# Designing a minibinder for a putative NrdI-like protein

The target is a putative NrdI-like protein.

Target sequence: MKIVYASRQGKTKELVQALGFDQTLQIESGQEVVNEPFVLFTYSDKVGETPDLVSQFLERNHQNLQAVVATGSLERHRETFCFGGQKVALKYGVPLLATINGRGSKTDEAKILEALAQLG

Starting binder: DEEFERRVRERFEAALRDPEQAARLRRRYEEFFEQTAAEAPGLSDEELKGVALSQARFYLAQDIMLELKRQ

Backbone model:
């Protein structure tokens, strides 16, 4: 499974790296093109918003989006925890596999891997 | 699509009144409350409840949305 991610403070990148996928792409411009099924890992920007980079990337790539993993901060944005990723899942009608606080835990990693295996 | 969104909202409101779906929502709420409390022990009880309810309601809406897409 191809993994596409956005990361601002490095925490989402650390999570993706810890999961050990062979095929990952970091969204850097929003102009990237992915011509295969992928799962998106995204943080929330501002007050519970989907990052602009992610929104731009999805305008042309959403046809291949299979699922979302959302990261957020319970300490900084608890009322809008993971809303950025939730909004993506709702907008494109794909499952939200997990909501992750910060970098996530080993338990979070195991849950994500199980959910990805069930996508088929 | 406004019609699809309307159907989701209708099913969501109906699910809140359905005993089986309400029980499922309650179970998800309890799971999120426990997870949030463990991950963020500094949150007040009201803050924990707010996060847990928001997450549980999201997954109810998602279940409905995915079910309607299969039809």

All structures and binding outcomes here are computed predictions, with no measurements behind them.

## Helix 3 and its neighbours

In helix 3 of the starting binder, Phe58 rests against the target's Gln86, Leu90 and Leu96. Does F58Y make it a weaker binder?

Prediction: Yes, weaker. No reliable bound arrangement emerges, perhaps because the added hydroxyl suits this largely nonpolar patch poorly. The starting design remains the current lead, on which each design is built until one improves on it.

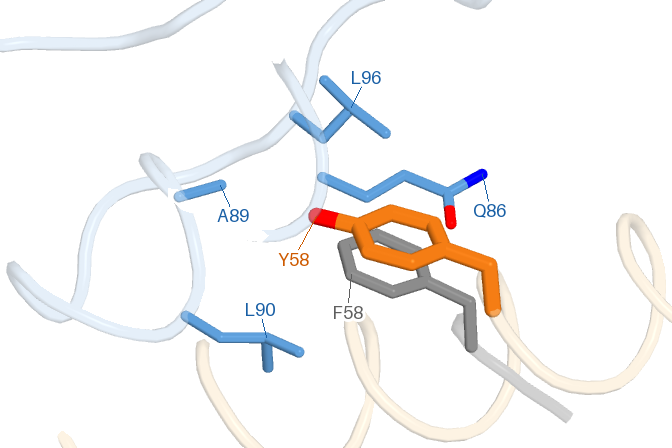
F58Y beside target Gln86, Leu90 and Leu96, with the old side chain gray, the new one orange and target residues blue. Only one of the repeated predictions is pictured each time, with dashes for its possible hydrogen bonds; a bond that most other predictions lack is treated as absent in the text.

Further along the helix, Met65 touches target Leu90 and Gly93. Would the binder bind better or worse after M65E?

Prediction: Worse, apparently. The new contacts are uncertain, but burying a charged carboxylate against leucine is likely to be costly.

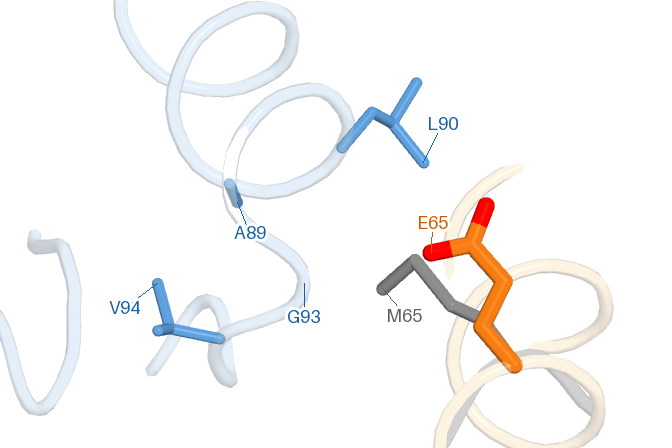
M65E beside target Leu90 and Gly93.

Back at the binder's Phe58, F58Q puts an amide where the ring meets target Gln86, Leu90 and Leu96. Should this count as a gain-of-binding change?

Prediction: No, it loses binding, and its placement is unclear. Since tyrosine also falls short, the site seems to prefer a wholly nonpolar side chain.

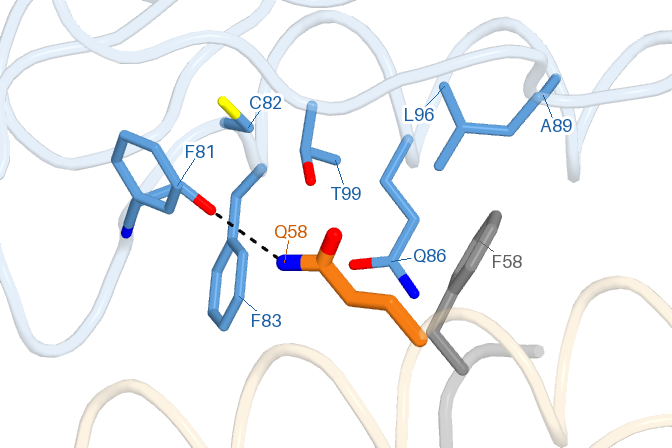
F58Q near target Phe83, Gln86 and Leu96.

The binder's Gln35, in helix 2, hydrogen-bonds to target Lys111. In helix 3, Gln62 and Leu66 touch target Pro95, and Gln62 also lies against Leu96 and bonds to its backbone. What does Q35S/Q62V/L66I do to affinity?

Prediction: It lowers it, leaving no dependable model of the complex. Valine's side chain cannot hydrogen-bond and serine has little reach, but no single change can be blamed.

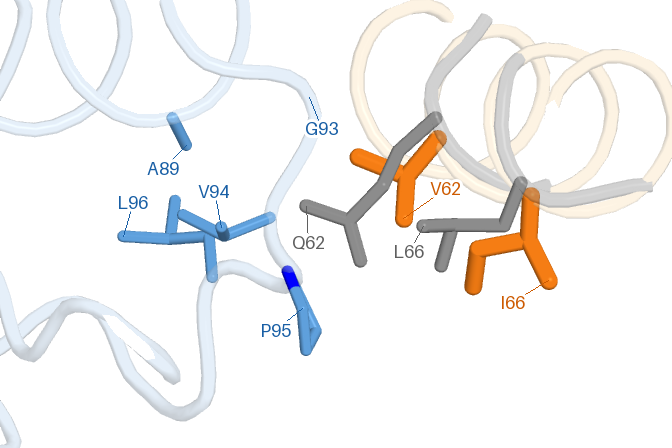
Q62V/L66I laid onto the earlier design's pose, near target Pro95 and Leu96.

## Around the rim of the interface

Thr36, in the binder's helix 2, leans on Leu74 in a target loop. In which direction does T36L push binding?

Prediction: Nowhere much, so the change is not kept. Leucine still meets Leu74, and binder Val51 gains target Phe81. However, binder Ala40 leaves Leu74 and binder Gln55 loses its bond to the Phe81 backbone, so the effects may cancel.

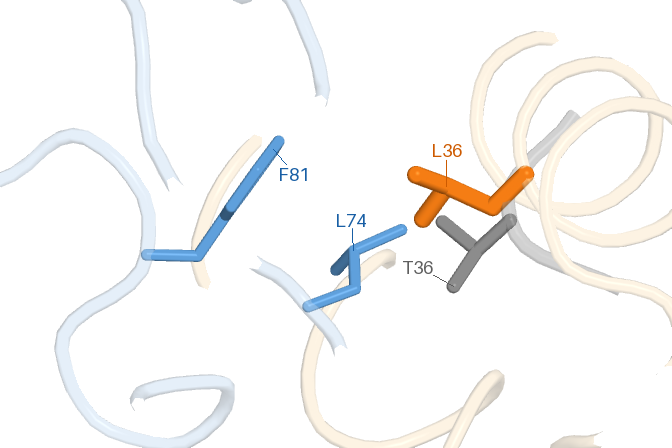
T36L beside target Leu74 and Phe81.

Late in helix 3, the binder's Leu66 covers target Pro95. Would L66A compromise the binder's hold?

Prediction: Yes, it likely would. The bound geometry is unresolved, though alanine is probably too short to cover the proline ring.

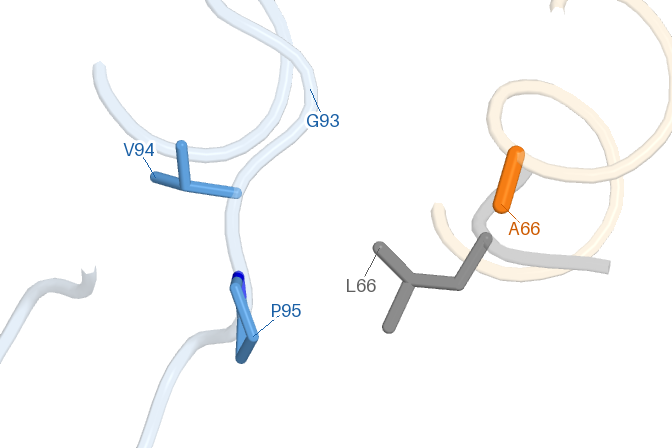
L66A beside target Val94 and Pro95.

The binder's Phe32, in helix 2, grazes target Thr99. In helix 3, Glu47 forms a salt bridge with target Arg78, while Tyr59 touches target Leu96 and bonds to its backbone. Does F32L/E47A/Y59Q weaken the binder?

Prediction: Yes, it does, and no convincing complex forms. Losing the charge pair or either aromatic ring could be responsible.

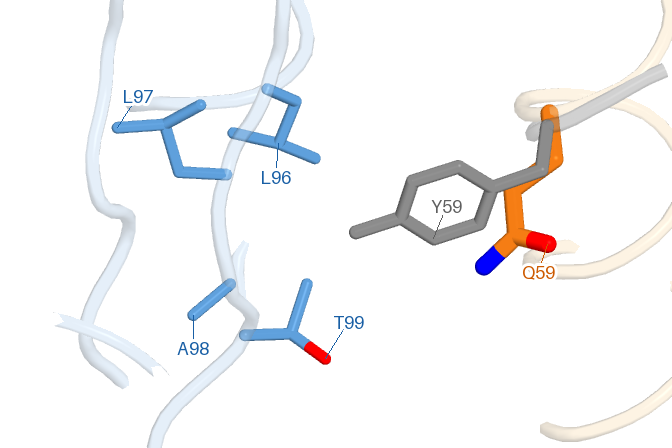
Y59Q near target Leu96 and Thr99.

Ser54, in the binder's helix 3, only brushes target Phe83. Is binding better or worse after S54I?

Prediction: Worse. No trustworthy contacts are available to explain it, although a bulky, branched side chain may fit poorly here.

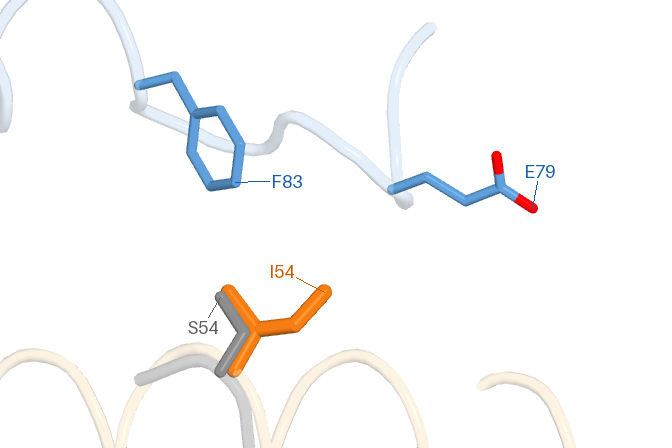
S54I near target Glu79 and Phe83.

E47R reverses the charge of binder Glu47, the salt-bridge partner of target Arg78. Is this a gain-of-binding design?

Prediction: No, it loses binding. Its position on the target is uncertain, but the change plausibly turns attraction into repulsion.

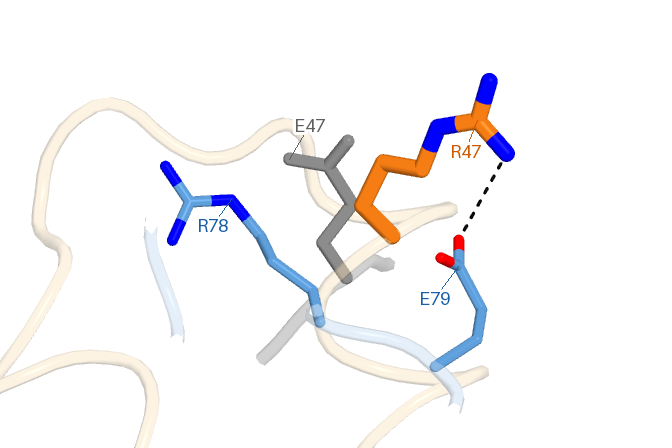
E47R beside target Arg78 and Glu79.

## The middle of helix 3

The binder's Gln62 lies against target Pro95 and Leu96, hydrogen-bonding to the latter's backbone. What does Q62N do to affinity?

Prediction: It raises it greatly, and this design becomes the current lead. Asn62 bonds to the backbone of target Val94 as well as Leu96. Binder Tyr59 now touches target Thr99 and bonds to its backbone and side chain. An amide shorter by one carbon seems to match the loop's backbone better, perhaps letting the helix settle against the adjoining strand.

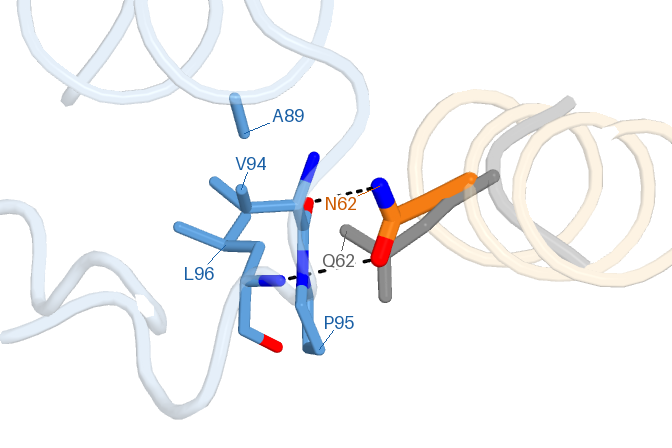
Q62N beside target Val94, Pro95 and Leu96.

In the current lead, Ser54 skims target Phe83, Tyr59 engages target Leu96 and Thr99, and Asn62 bonds to the target loop's backbone. In which direction does S54I/Y59Q/N62Q push binding?

Prediction: Steeply downward, with no clear bound arrangement. Undoing Q62N probably contributes, though the other changes may add to the loss.

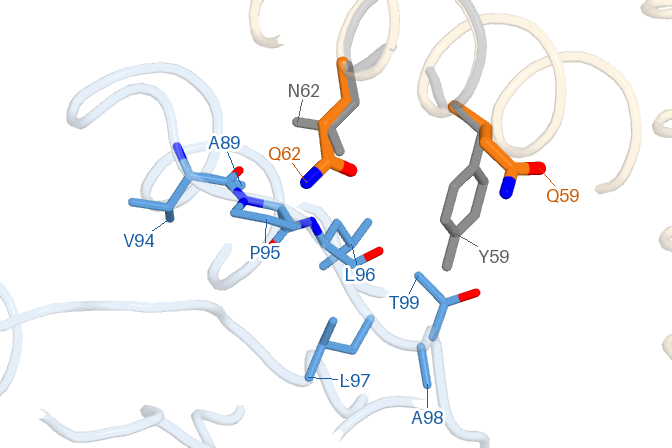
Y59Q/N62Q laid onto the earlier design's pose, near target Val94, Leu96 and Thr99.

With Asn62 in place, would S54I alone, at the binder's faint contact with target Phe83, compromise its hold?

Prediction: Yes, severely. Ile54 only grazes target Arg78 and Phe81. Binder Phe58 and Met65 gain target Phe83 and Val94 respectively, but both leave Leu90, and binder Lys69 loses a bond to the backbone of target Tyr92. The extra bulk seems to shift the helix.

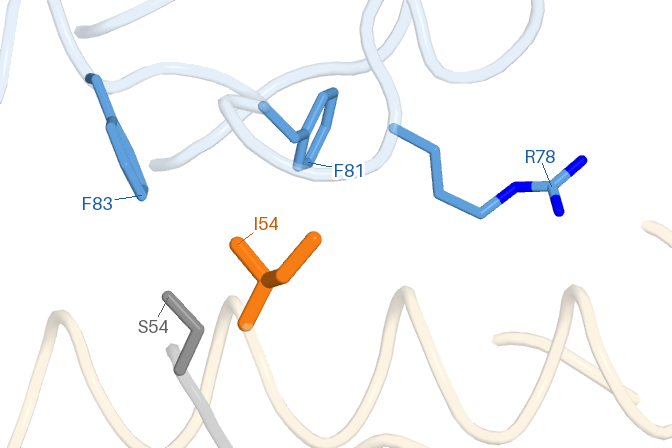
S54I near target Arg78, Phe81 and Phe83.

## Along helix 3 to its tip

The binder's Val8 (helix 1) and Ala61 (helix 3) make no lasting target contact. Its Lys69 touches target Gly93 and bonds to the backbone there and at Tyr92. Does V8I/A61V/K69L make a weaker binder?

Prediction: Stronger, in fact, and all three changes join the current lead. Ile8 still has no steady contact, Val61 brushes target Leu90, and Leu69 rests on Gly93 without lysine's hydrogen bonds. Added nonpolar packing may help, but the credit cannot be assigned.

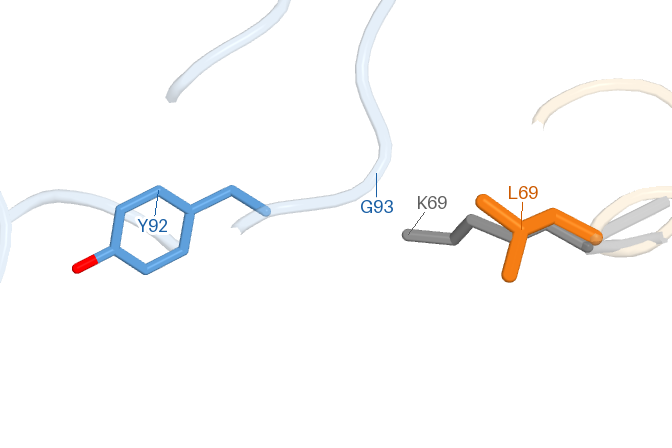
K69L beside target Tyr92 and Gly93.

In this new setting, binder Ser54 still just reaches target Phe83. Would binding be better or worse after S54I?

Prediction: Far worse, with no reliable placement. Isoleucine loses in each background tried, which suggests a poor fit at the position itself.

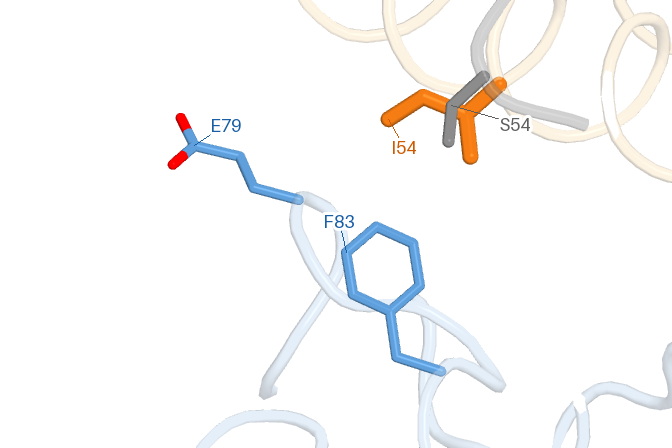
S54I beside target Glu79 and Phe83.

The binder's loop residue Leu43 touches target Arg78, its Phe58 meets target Gln86 and Leu96, and its Asn62 bonds to the backbone of target Val94 and Leu96. Should L43W/F58Q/N62W be considered a gain-of-binding design?

Prediction: No, it loses binding heavily, and its contacts are unresolved. F58Q is unfavorable alone in the starting design, and tryptophan probably cannot reproduce asparagine's bonding. The effect of L43W is unknown.

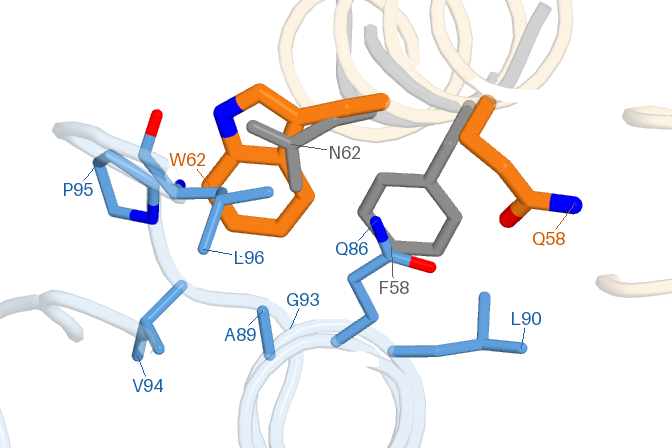
F58Q/N62W laid onto the earlier design's pose, near target Gln86, Val94 and Leu96.

At the tip of helix 3, binder Leu69 sits against target Gly93. What does L69V do to affinity?

Prediction: It lowers it. Valine scarcely reaches Gly93. Glycine offers no side chain, so a partner probably needs enough length to reach the backbone.

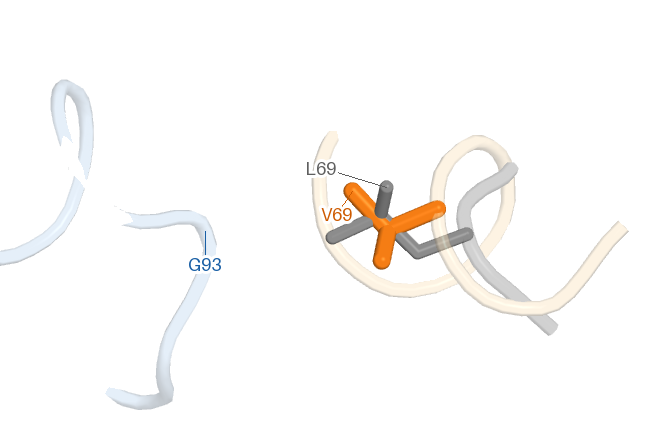
L69V beside target Gly93.

## Helix 2 and the face it shares with helix 3

Binder Thr36 touches target Leu74, while binder Phe58 meets target Gln86 and Leu96, and binder Asn62 bonds to the target loop's backbone. In which direction does T36L/F58N/N62Y push binding?

Prediction: Sharply downward, without a credible bound structure. T36L is roughly neutral in the starting design, so the likelier causes are the lost ring at 58 and the lost amide at 62.

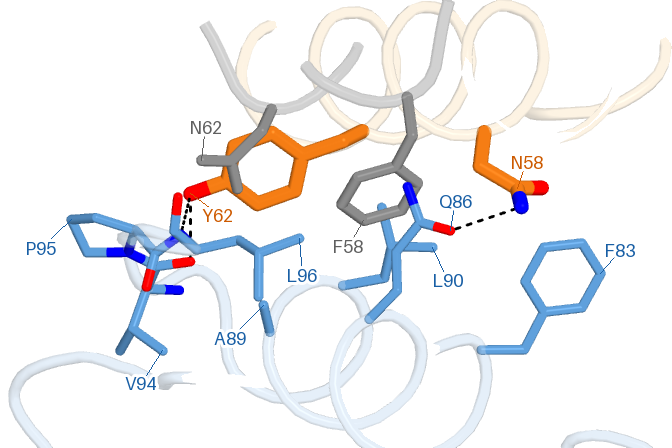
F58N/N62Y near target Gln86, Leu90, Val94 and Leu96.

T36Y places an aromatic ring where binder Thr36 meets target Leu74. Would it compromise the binder's hold?

Prediction: Unlikely; the hold probably tightens, and the change is kept. Tyr36 spans target Leu74 and Phe81. Binder Val51 trades target Arg78 for Phe81, and binder Gln55 adds a hydrogen bond to target Gln86. Reaching Phe81, which Leu36 does not do, may explain the gain.

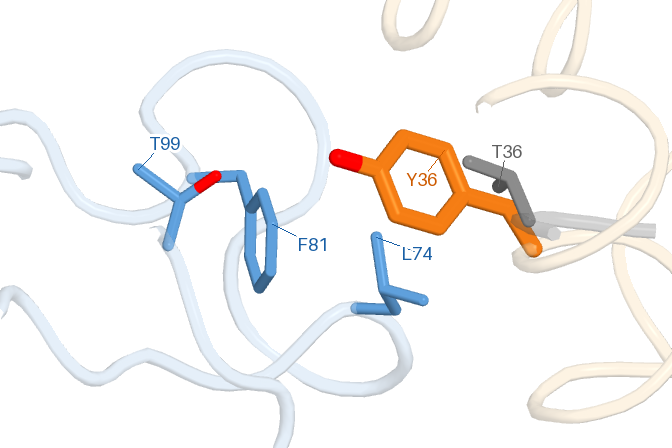
T36Y beside target Leu74, Phe81 and Thr99.

## What the target wants at its interface

The best design overall carries V8I/T36Y/A61V/Q62N/K69L. Its interface is modelled with confidence, and it is predicted to bind far better than the start.

Final binder: DEEFERRIRERFEAALRDPEQAARLRRRYEEFFEQYAAEAPGLSDEELKGVALSQARFYLVNDIMLELLRQ

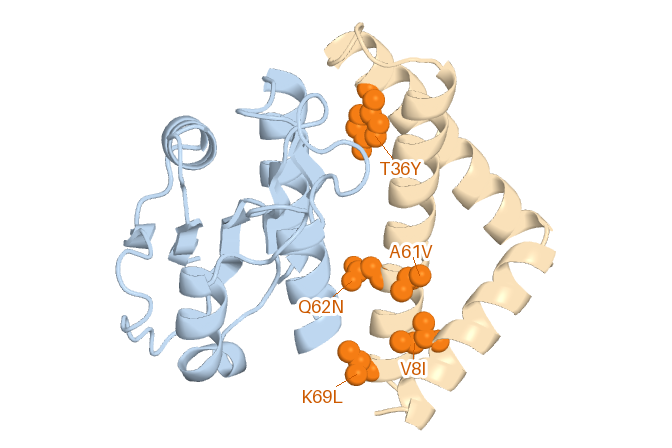
The final complex, with the target pale blue, the binder pale orange and side chains that differ from the start as orange spheres.

The predictions favor a helix that combines backbone hydrogen bonding with nonpolar packing. The clearest preference is for a short amide, asparagine, at binder position 62, facing the backbone of target Val94 and Leu96. Around it, they favor hydrophobic side chains with enough reach: Phe58 and Met65 against target Leu90, Leu66 over target Pro95, and Leu69 on target Gly93.

At the other end, they favor aromatic Tyr36 across target Leu74 and Phe81, and acidic Glu47 opposite target Arg78. Binder Gln55 and Tyr59 supply modelled hydrogen bonds to target Thr99, though neither is tested alone.

The changes to avoid, all expected to weaken binding, are polar groups at 58, a negative charge at 65, a positive charge at 47, shorter side chains at 66 or 69, and bulky isoleucine in place of the small Ser54.